# Interface chemistry of a nanobody designed against TerB

## The starting design and its site

The starting design is a 126-residue nanobody (VHH) that sits across an acidic helix and the C-terminal tail of its target, a sequence from the tellurite resistance protein TerB. All structures and binding effects described here are computed rather than measured.

Target sequence: MEDTDLVASLIPAIEQQLESPETPFVKKTYERLMKDEETDEEDVLYMMAICLADESNRMFIDKRDFDIARYKELLDALPEIPQG

Starting nanobody: QVQLQESGGGLVQAGGSLRLSCAASGRISSFAFMGWYRQAPGKEREFVATIIIGGRTNYADSVKGRFTISRDNAKNTVYLQMNSLKPEDTAVYYCAASVSYVSSSSRGQPDAYDYWGQGTQVTVSS

Backbone model:
Amino acid sequence: MEDTDLVASLIPAIEQQLESPETPFVKKTYERLMKDEETDEEDVLYMMAICLADESNRMFIDKRDFDIARYKELLDALPEIPQG
Amino acid sequence: QVQLQESGGGLVQAGGSLRLSCAASGRISSFAFMGWYRQAPGKEREFVATIIIGGRTNYADSVKGRFTISRDNAKNTVYLQMNSLKPEDTAVYYCAASVSYVSSSSRGQPDAYDYWGQGTQVTVSS
């Protein structure tokens, strides 16, 4: 049994967001990062999943709703990862 | 400012083991990846191992099966367990870290790392 990468486990959620008209900024971030030909799709999805994991964890810790504005800010900073 | 501080180096006989630690302090709370490099006298700094925030690892061929990298994200600390040590492992070992995500092939290059420790000496006697 292989240990699960908790960040990688959120990649399906990123893929759903790419197809959603409710989260157009997710697709915009994906397209921005894919312009770098040295970065493949797996890398792009993984770093976006880092941002989703960060905001999801923050909502749990702070006992608040998911903050879409913060999530967008985290995505906009990629490839730098969130610092909390 | 961010500081990386290595510890755990020393003198050990061939076949022995050492465990290196590297603790990060300062304003950076998360690193995309952390790793270990080493530099033997008269040689260029070489890649040893790297670990990403999600836990996936990569190793130089020369250390596979003998060295294990791990990290504790809550403590911003990376470890290197070194087993079956050989005299050719003698070097100064450097901890390194980056806040920017890059591909696995890029993490083997020293310019992918933003922060470096001062190094800890490992000496393996025959």

Numbering is sequential along each chain and follows no antibody scheme. In CDR1, S29 and S30 hydrogen-bond to target Q83, I28 lies against the same residue, and A32 meets target I81. CDR2 faces the helix: I52 and G54 contact target Y46, I53 rests on target I50, and R56 forms salt bridges with target D5 and E42. In CDR3, the backbones of V99 and Y101 pair with those of target I81 and P79, while the Y101 ring lies among target D43, Y46 and M47.

## CDR1 and CDR2 side chains

Predicted binding strength for the F31V mutant is far lower than for the starting design. Binder F31 only grazes target I81, yet with valine the complex cannot be modelled reliably. So slight a contact does not explain the loss; the aromatic ring may instead support the shape of CDR1.

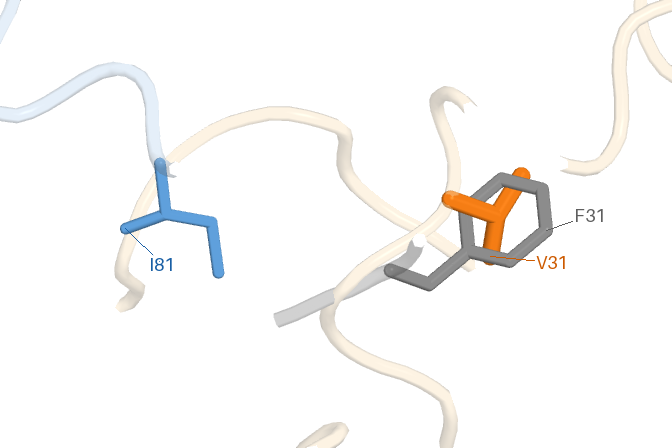
The F31V edit near target I81, with the old side chain in gray, the new one in orange and target residues in blue. Each close-up shows one of several predicted models, with close polar atoms joined by dashes; some don't hold up in repeat predictions, and the text doesn't count them.

For the I52E mutant, the computed affinity declines. Isoleucine lies against the ring of target Y46, whereas glutamate makes only marginal contact with it. The edit also brings a negative charge toward an acidic surface, which probably adds to the cost.

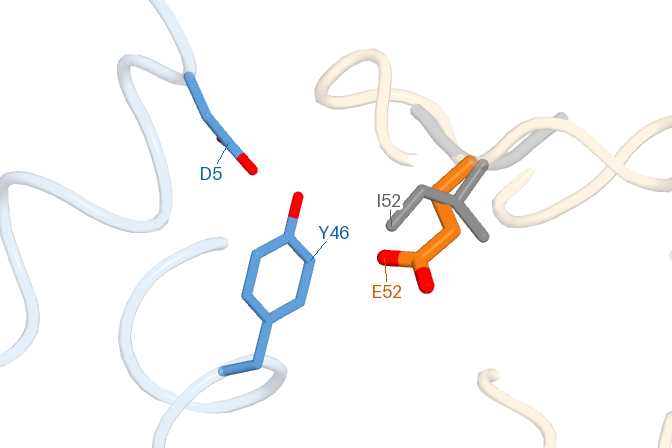
The I52E edit with target D5 and Y46.

Following I53M and S103H, the modelled complex shows impaired binding. M53 reaches target Y46 as well as I50, and H103 settles against target E38 and T39, hydrogen-bonding to the E38 backbone. However, binder I52, G54 and Y101 lose their contacts with Y46. These losses may outweigh the gains, although the two edits cannot be judged separately.

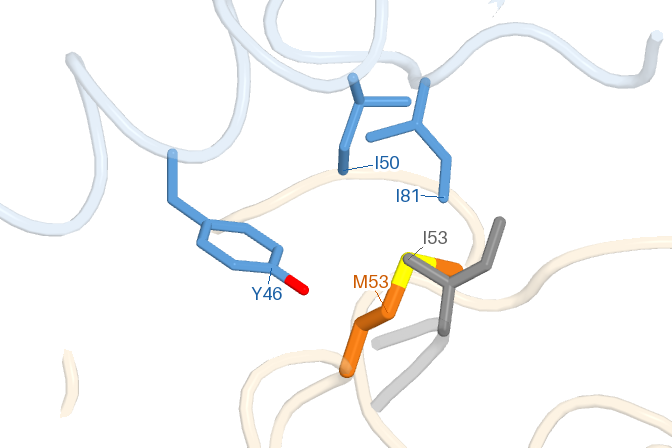
The I53M edit with target Y46, I50 and I81.

## CDR3 between the helix and the tail

Predicted binding for Y101F is about level with the starting design, which remains the best design so far. Phenylalanine keeps the backbone bond to target P79 and the contacts with D43 and M47, while exchanging Y46 for I81. The tyrosine hydroxyl therefore appears dispensable in this setting.

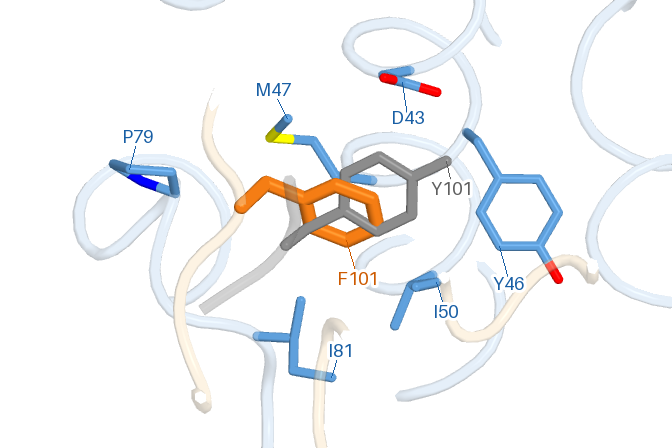
The Y101F edit with target D43, Y46, M47, I50, P79 and I81.

With S100W, the expected affinity falls. Serine only brushes target P79 and E80, while tryptophan lies against both, and binder R107 gains a salt bridge to target D43. The contacts do not account for the decline, but they show that covering more of the target need not help.

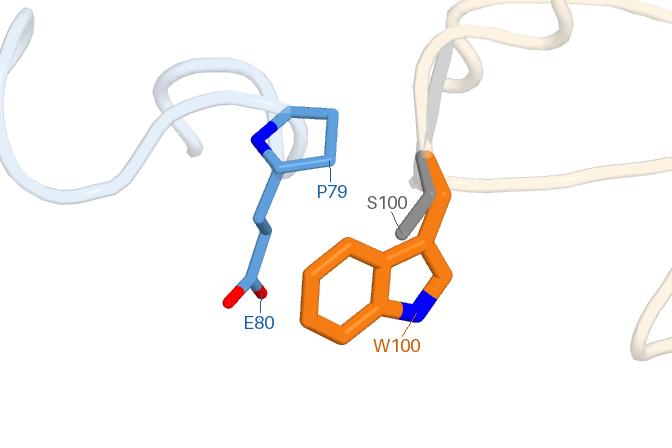
The S100W edit with target P79 and E80.

After I53L, S100R, Y101F and A112G together, the complex shows weaker predicted binding. L53 stays on target I50, R100 leans against E80, F101 adds contacts with I50 and I81, and G112 remains off the interface. Binder I52 loses its hold on target Y46, but that also happens without penalty in Y101F alone, so the cause is unresolved.

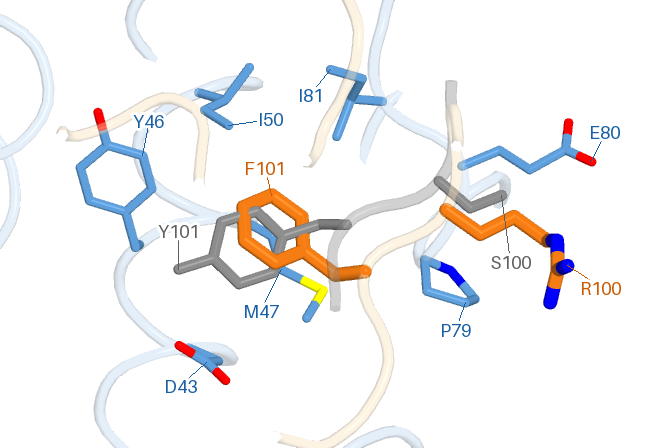
The Y101F and S100R edits with target D43, Y46, M47, I50 and P79 to I81.

## Loop contacts along the target's tail

Computed binding strength for S29M is roughly equal to that of the best design so far, and the edit is not kept. Serine hydrogen-bonds to both the backbone and side chain of target Q83, whereas methionine scarcely reaches it. These bonds seem to contribute little, perhaps because water can replace them.

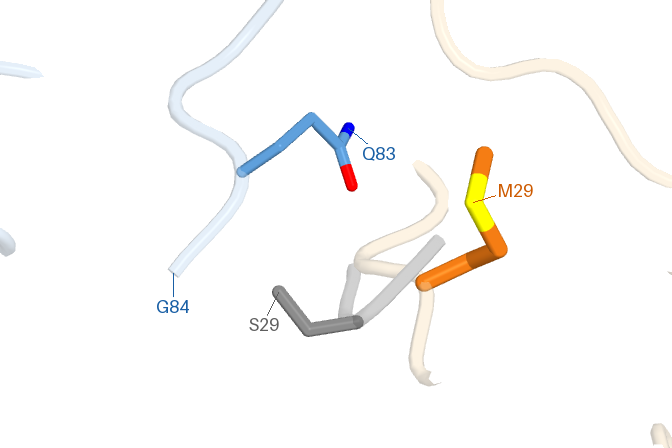
The S29M edit with target Q83 and G84.

For the mutant combining I53L, V99T, S100P and Y101S, predicted affinity drops sharply. No dependable placement on the target emerges, so the new contacts are unknown. Serine removes the ring that lay among target D43, Y46 and M47, and proline constrains the stretch of CDR3 that pairs with the tail. Either could be damaging, but no edit is isolated.

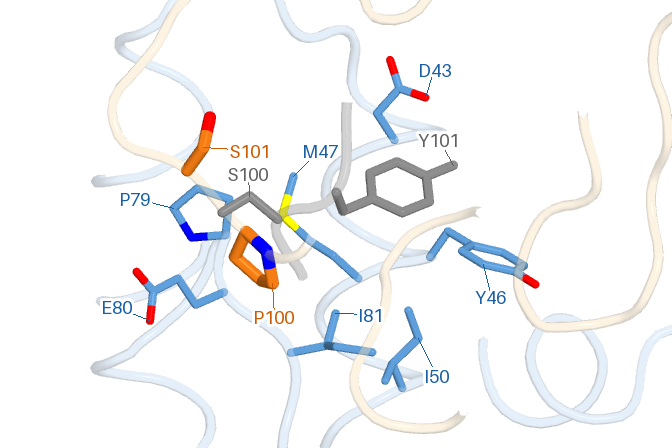
The Y101S and S100P edits, laid onto the earlier design's pose, with target D43, Y46, M47, I50 and P79 to I81.

Following I28W, G54R, V99L and Y101M, modelled binding is impaired. R54 makes salt bridges with target E42 and D43, and L99 and M101 preserve the backbone pairing. However, W28 leaves target Q83, and the M101 side chain holds only M47 among the tyrosine's former partners. The added charge pairs apparently fail to offset the lost packing.

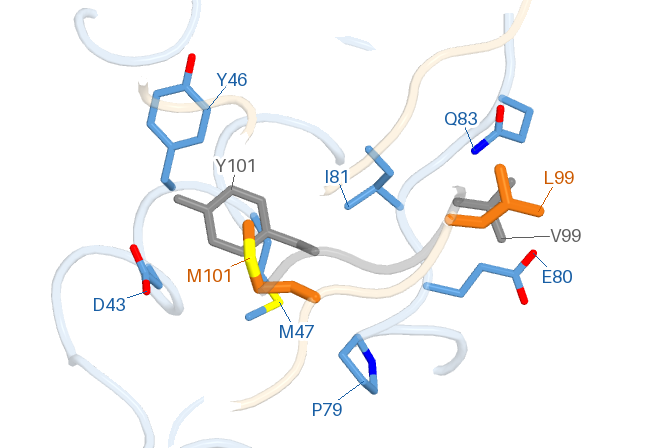
The Y101M and V99L edits with target D43, Y46, M47, P79 to I81 and Q83.

Predicted binding strength for S30R is higher than for the best design so far. Serine offers only a backbone hydrogen bond to target Q83. Arginine keeps it, runs along I81 and Q83, bonds to the P82 backbone and forms a salt bridge with D54. Its length and charge plausibly let it tie the tail to the helix. The pose also shifts: binder I52, G54 and Y101 come off target Y46, I53 meets it, and R56 gains target D40. S30R is carried forward.

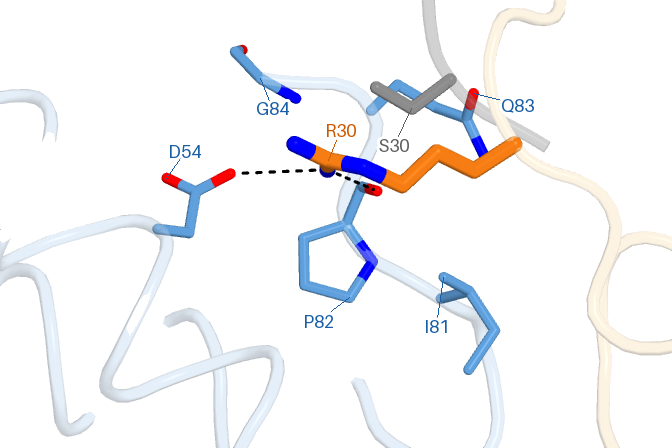
The S30R edit with target D54 and I81 to G84.

For the mutant adding R30L, A32W, R56K and S105H, computed affinity declines steeply relative to the S30R design. Leucine gives up the bonds to target D54 and P82, H105 loses the serine's bond to target E38, and K56 retains the arginine's salt bridges. The bulky W32 reaches target D43, M47 and P79, while binder V99 and Y101 lose their backbone pairing with the tail, suggesting that tryptophan crowds CDR3.

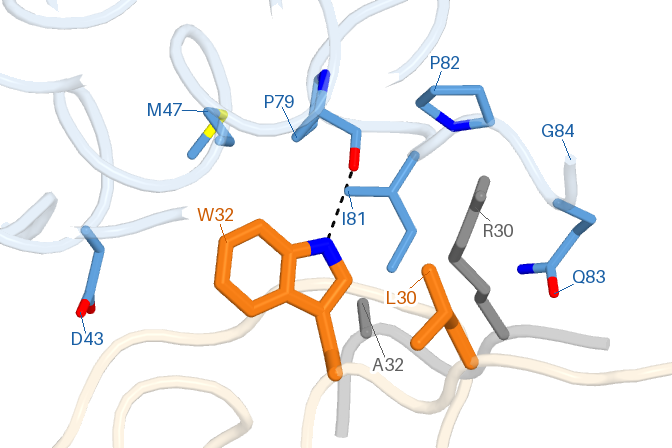
The R30L and A32W edits with target D43, M47, P79 and I81 to G84.

Following I53M, V99T, S100R and G108Q, the complex shows improved predicted binding. Threonine, similar in shape to valine, keeps the backbone bond to target I81 and adds a hydrogen bond to E80. R100 rests on target P79, M53 contacts I50, and Q108 has no persistent partner. The new polar bond is a plausible contributor, though it is not isolated. All four edits are carried forward, including three that appeared in unfavorable combinations earlier.

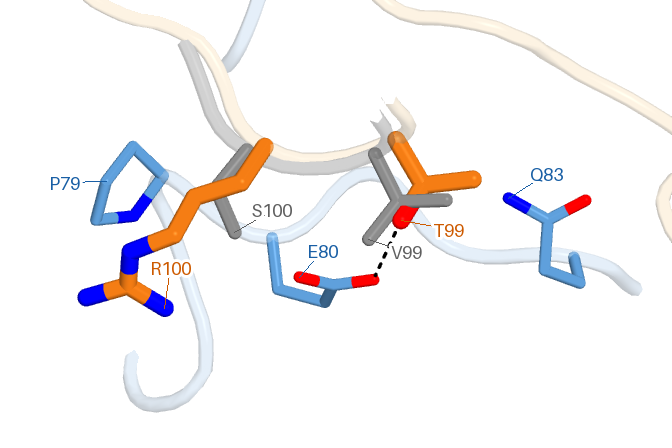
The V99T and S100R edits with target P79, E80 and Q83.

Expected binding strength with I28L, R30P, R56N and R100S is far below that of the best design so far. P30 loses the links to target D54, P82 and Q83, and N56 only skims D40, E42 and D43, where arginine formed salt bridges. S100 loosens the contact with target P79, and L28 is out of reach. Removing these positive charges opposite an acidic target is a likely cause, and proline may also distort CDR1.

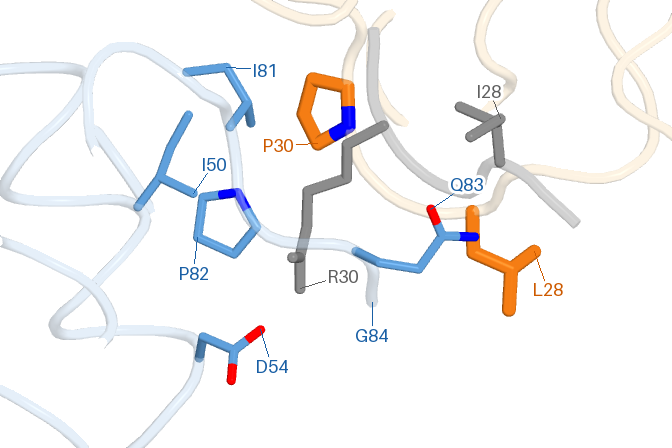
The R30P and I28L edits with target I50, D54 and I81 to G84.

## The helix around target D43

For the A32V, I52R, G54W and Y101V mutant, modelled affinity falls markedly. V32 stays on target I81, R52 forms a salt bridge with D43, and W54 covers D43 and Y46. Yet binder R56 loses its own bridge to D43, so one arginine may simply displace another. V101 still contacts D43 and M47 but lacks the backbone bond to target P79, which may weaken the CDR3 anchor.

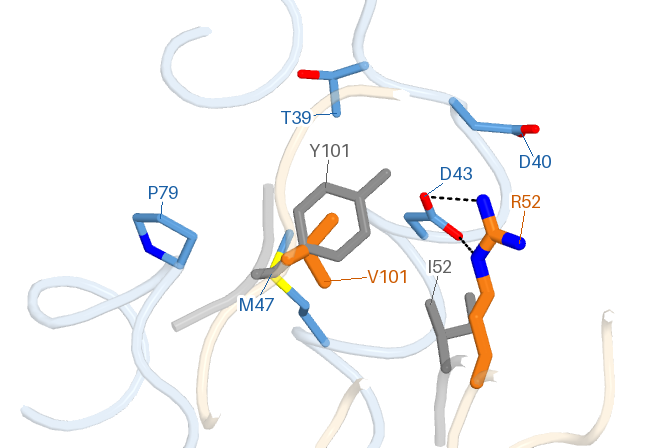
The Y101V and I52R edits with target T39, D40, D43, M47 and P79.

After I52T and A112S, computed binding improves, and both edits are carried forward. T52, like isoleucine, only brushes target D43, and position 112 stays off the interface, so direct contacts explain little. Elsewhere, binder R107 gains a salt bridge to D43, R56 settles against target E42, and Y101 gains target I81 while losing a hydrogen bond to D43. A small polar residue at 52 may suit these acidic surroundings, but a contribution from A112S cannot be excluded.

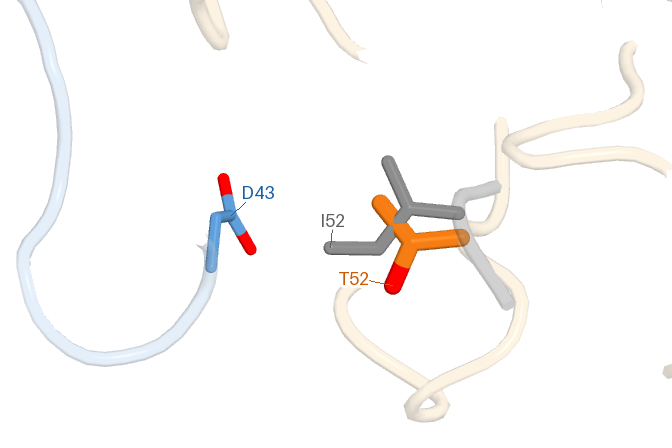
The I52T edit with target D43.

## The tail and target D54

Predicted binding strength for R100P is far lower than for the best design so far. Proline retains little of the arginine's contact with target P79. Binder T52 and G54 gain bonds to target D43, while S29 loses bonds to Q83 and R30 sits less closely against D54. Since serine at 100 supports a complex with equally little contact, proline's backbone constraint is a likely part of the penalty.

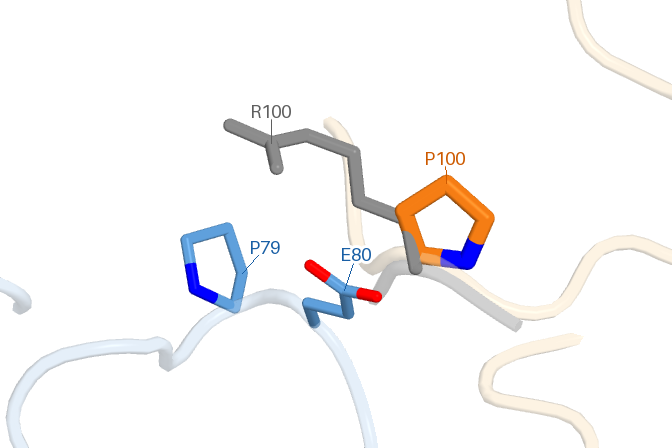
The R100P edit with target P79 and E80.

For R30E, the expected affinity declines sharply. Glutamate keeps the backbone bond to target Q83 and touches I81, but the D54 salt bridge and P82 hydrogen bond disappear. Binder M53 also leaves target I50, and R56 loses its bridge to D43. This single edit supports a preference for positive charge at 30, as a carboxylate should repel D54 and cannot donate a bond to the P82 carbonyl.

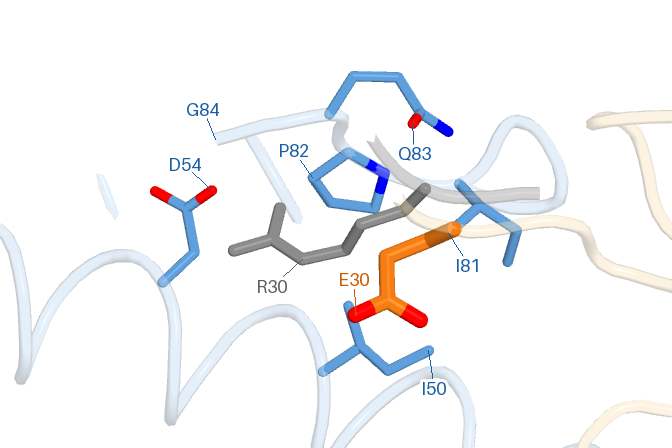
The R30E edit with target I50, D54 and I81 to G84.

Following R30K and T99A, the modelled complex shows impaired binding. Both positions keep their backbone bonds, but lysine engages neither target D54 nor P82, and alanine cannot hydrogen-bond to E80 through its side chain. Charge alone thus seems unable to reproduce the contacts of arginine's branched guanidinium group, although the loss cannot be divided between the edits.

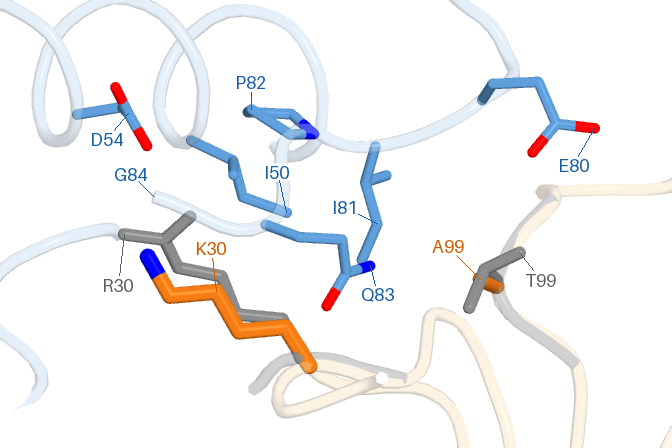
The R30K and T99A edits with target I50, D54 and E80 to G84.

## The whole interface

The best design overall carries S30R, I52T, I53M, V99T, S100R, G108Q and A112S. Its predicted binding is far better than that of the starting design, and its interface is modelled with confidence.

Final nanobody: QVQLQESGGGLVQAGGSLRLSCAASGRISRFAFMGWYRQAPGKEREFVATITMGGRTNYADSVKGRFTISRDNAKNTVYLQMNSLKPEDTAVYYCAASTRYVSSSSRQQPDSYDYWGQGTQVTVSS

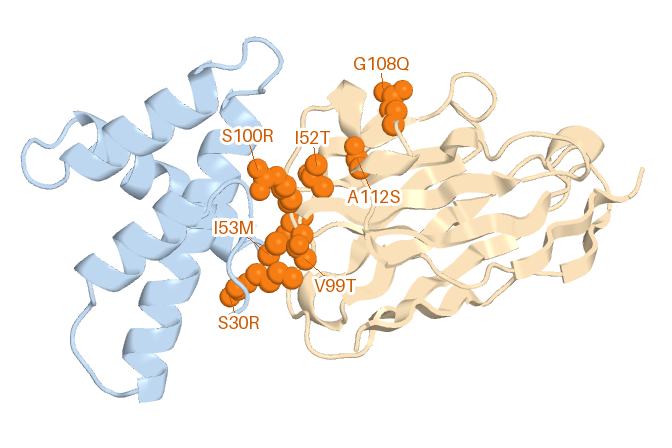
The whole final complex, with the target in pale blue, the binder in pale orange and side chains that differ from the start as orange spheres.

The predictions favor a binder that holds the target's tail by its backbone and presents positive charge to the neighboring acids. The clearest preference is arginine at binder position 30, linking target D54 to P82. Binder R56 faces target D40, E42 and D43, with R107 also at D43. In CDR3, positions 99 and 101 pair with the tail. Threonine at 99 adds a bond to target E80, and an aromatic ring at 101, tyrosine or phenylalanine, fits between target D43, M47 and I81.

Around these anchors, the favored design keeps phenylalanine at 31 and a small residue at 32. It also has threonine at 52, a hydrophobic side chain at 53 against target I50, and arginine at 100, although these choices rest on combined edits. Position 29 appears tolerant.

The predictions disfavor acidic residues at 30 or 52, valine at 31, and proline or tryptophan at 100. Combined edits also argue, less firmly, against bulk at 32, loss of charge at 56 and nonaromatic residues at 101. Extra contacts are not predicted to help when they come at the expense of the backbone pairing between CDR3 and the tail.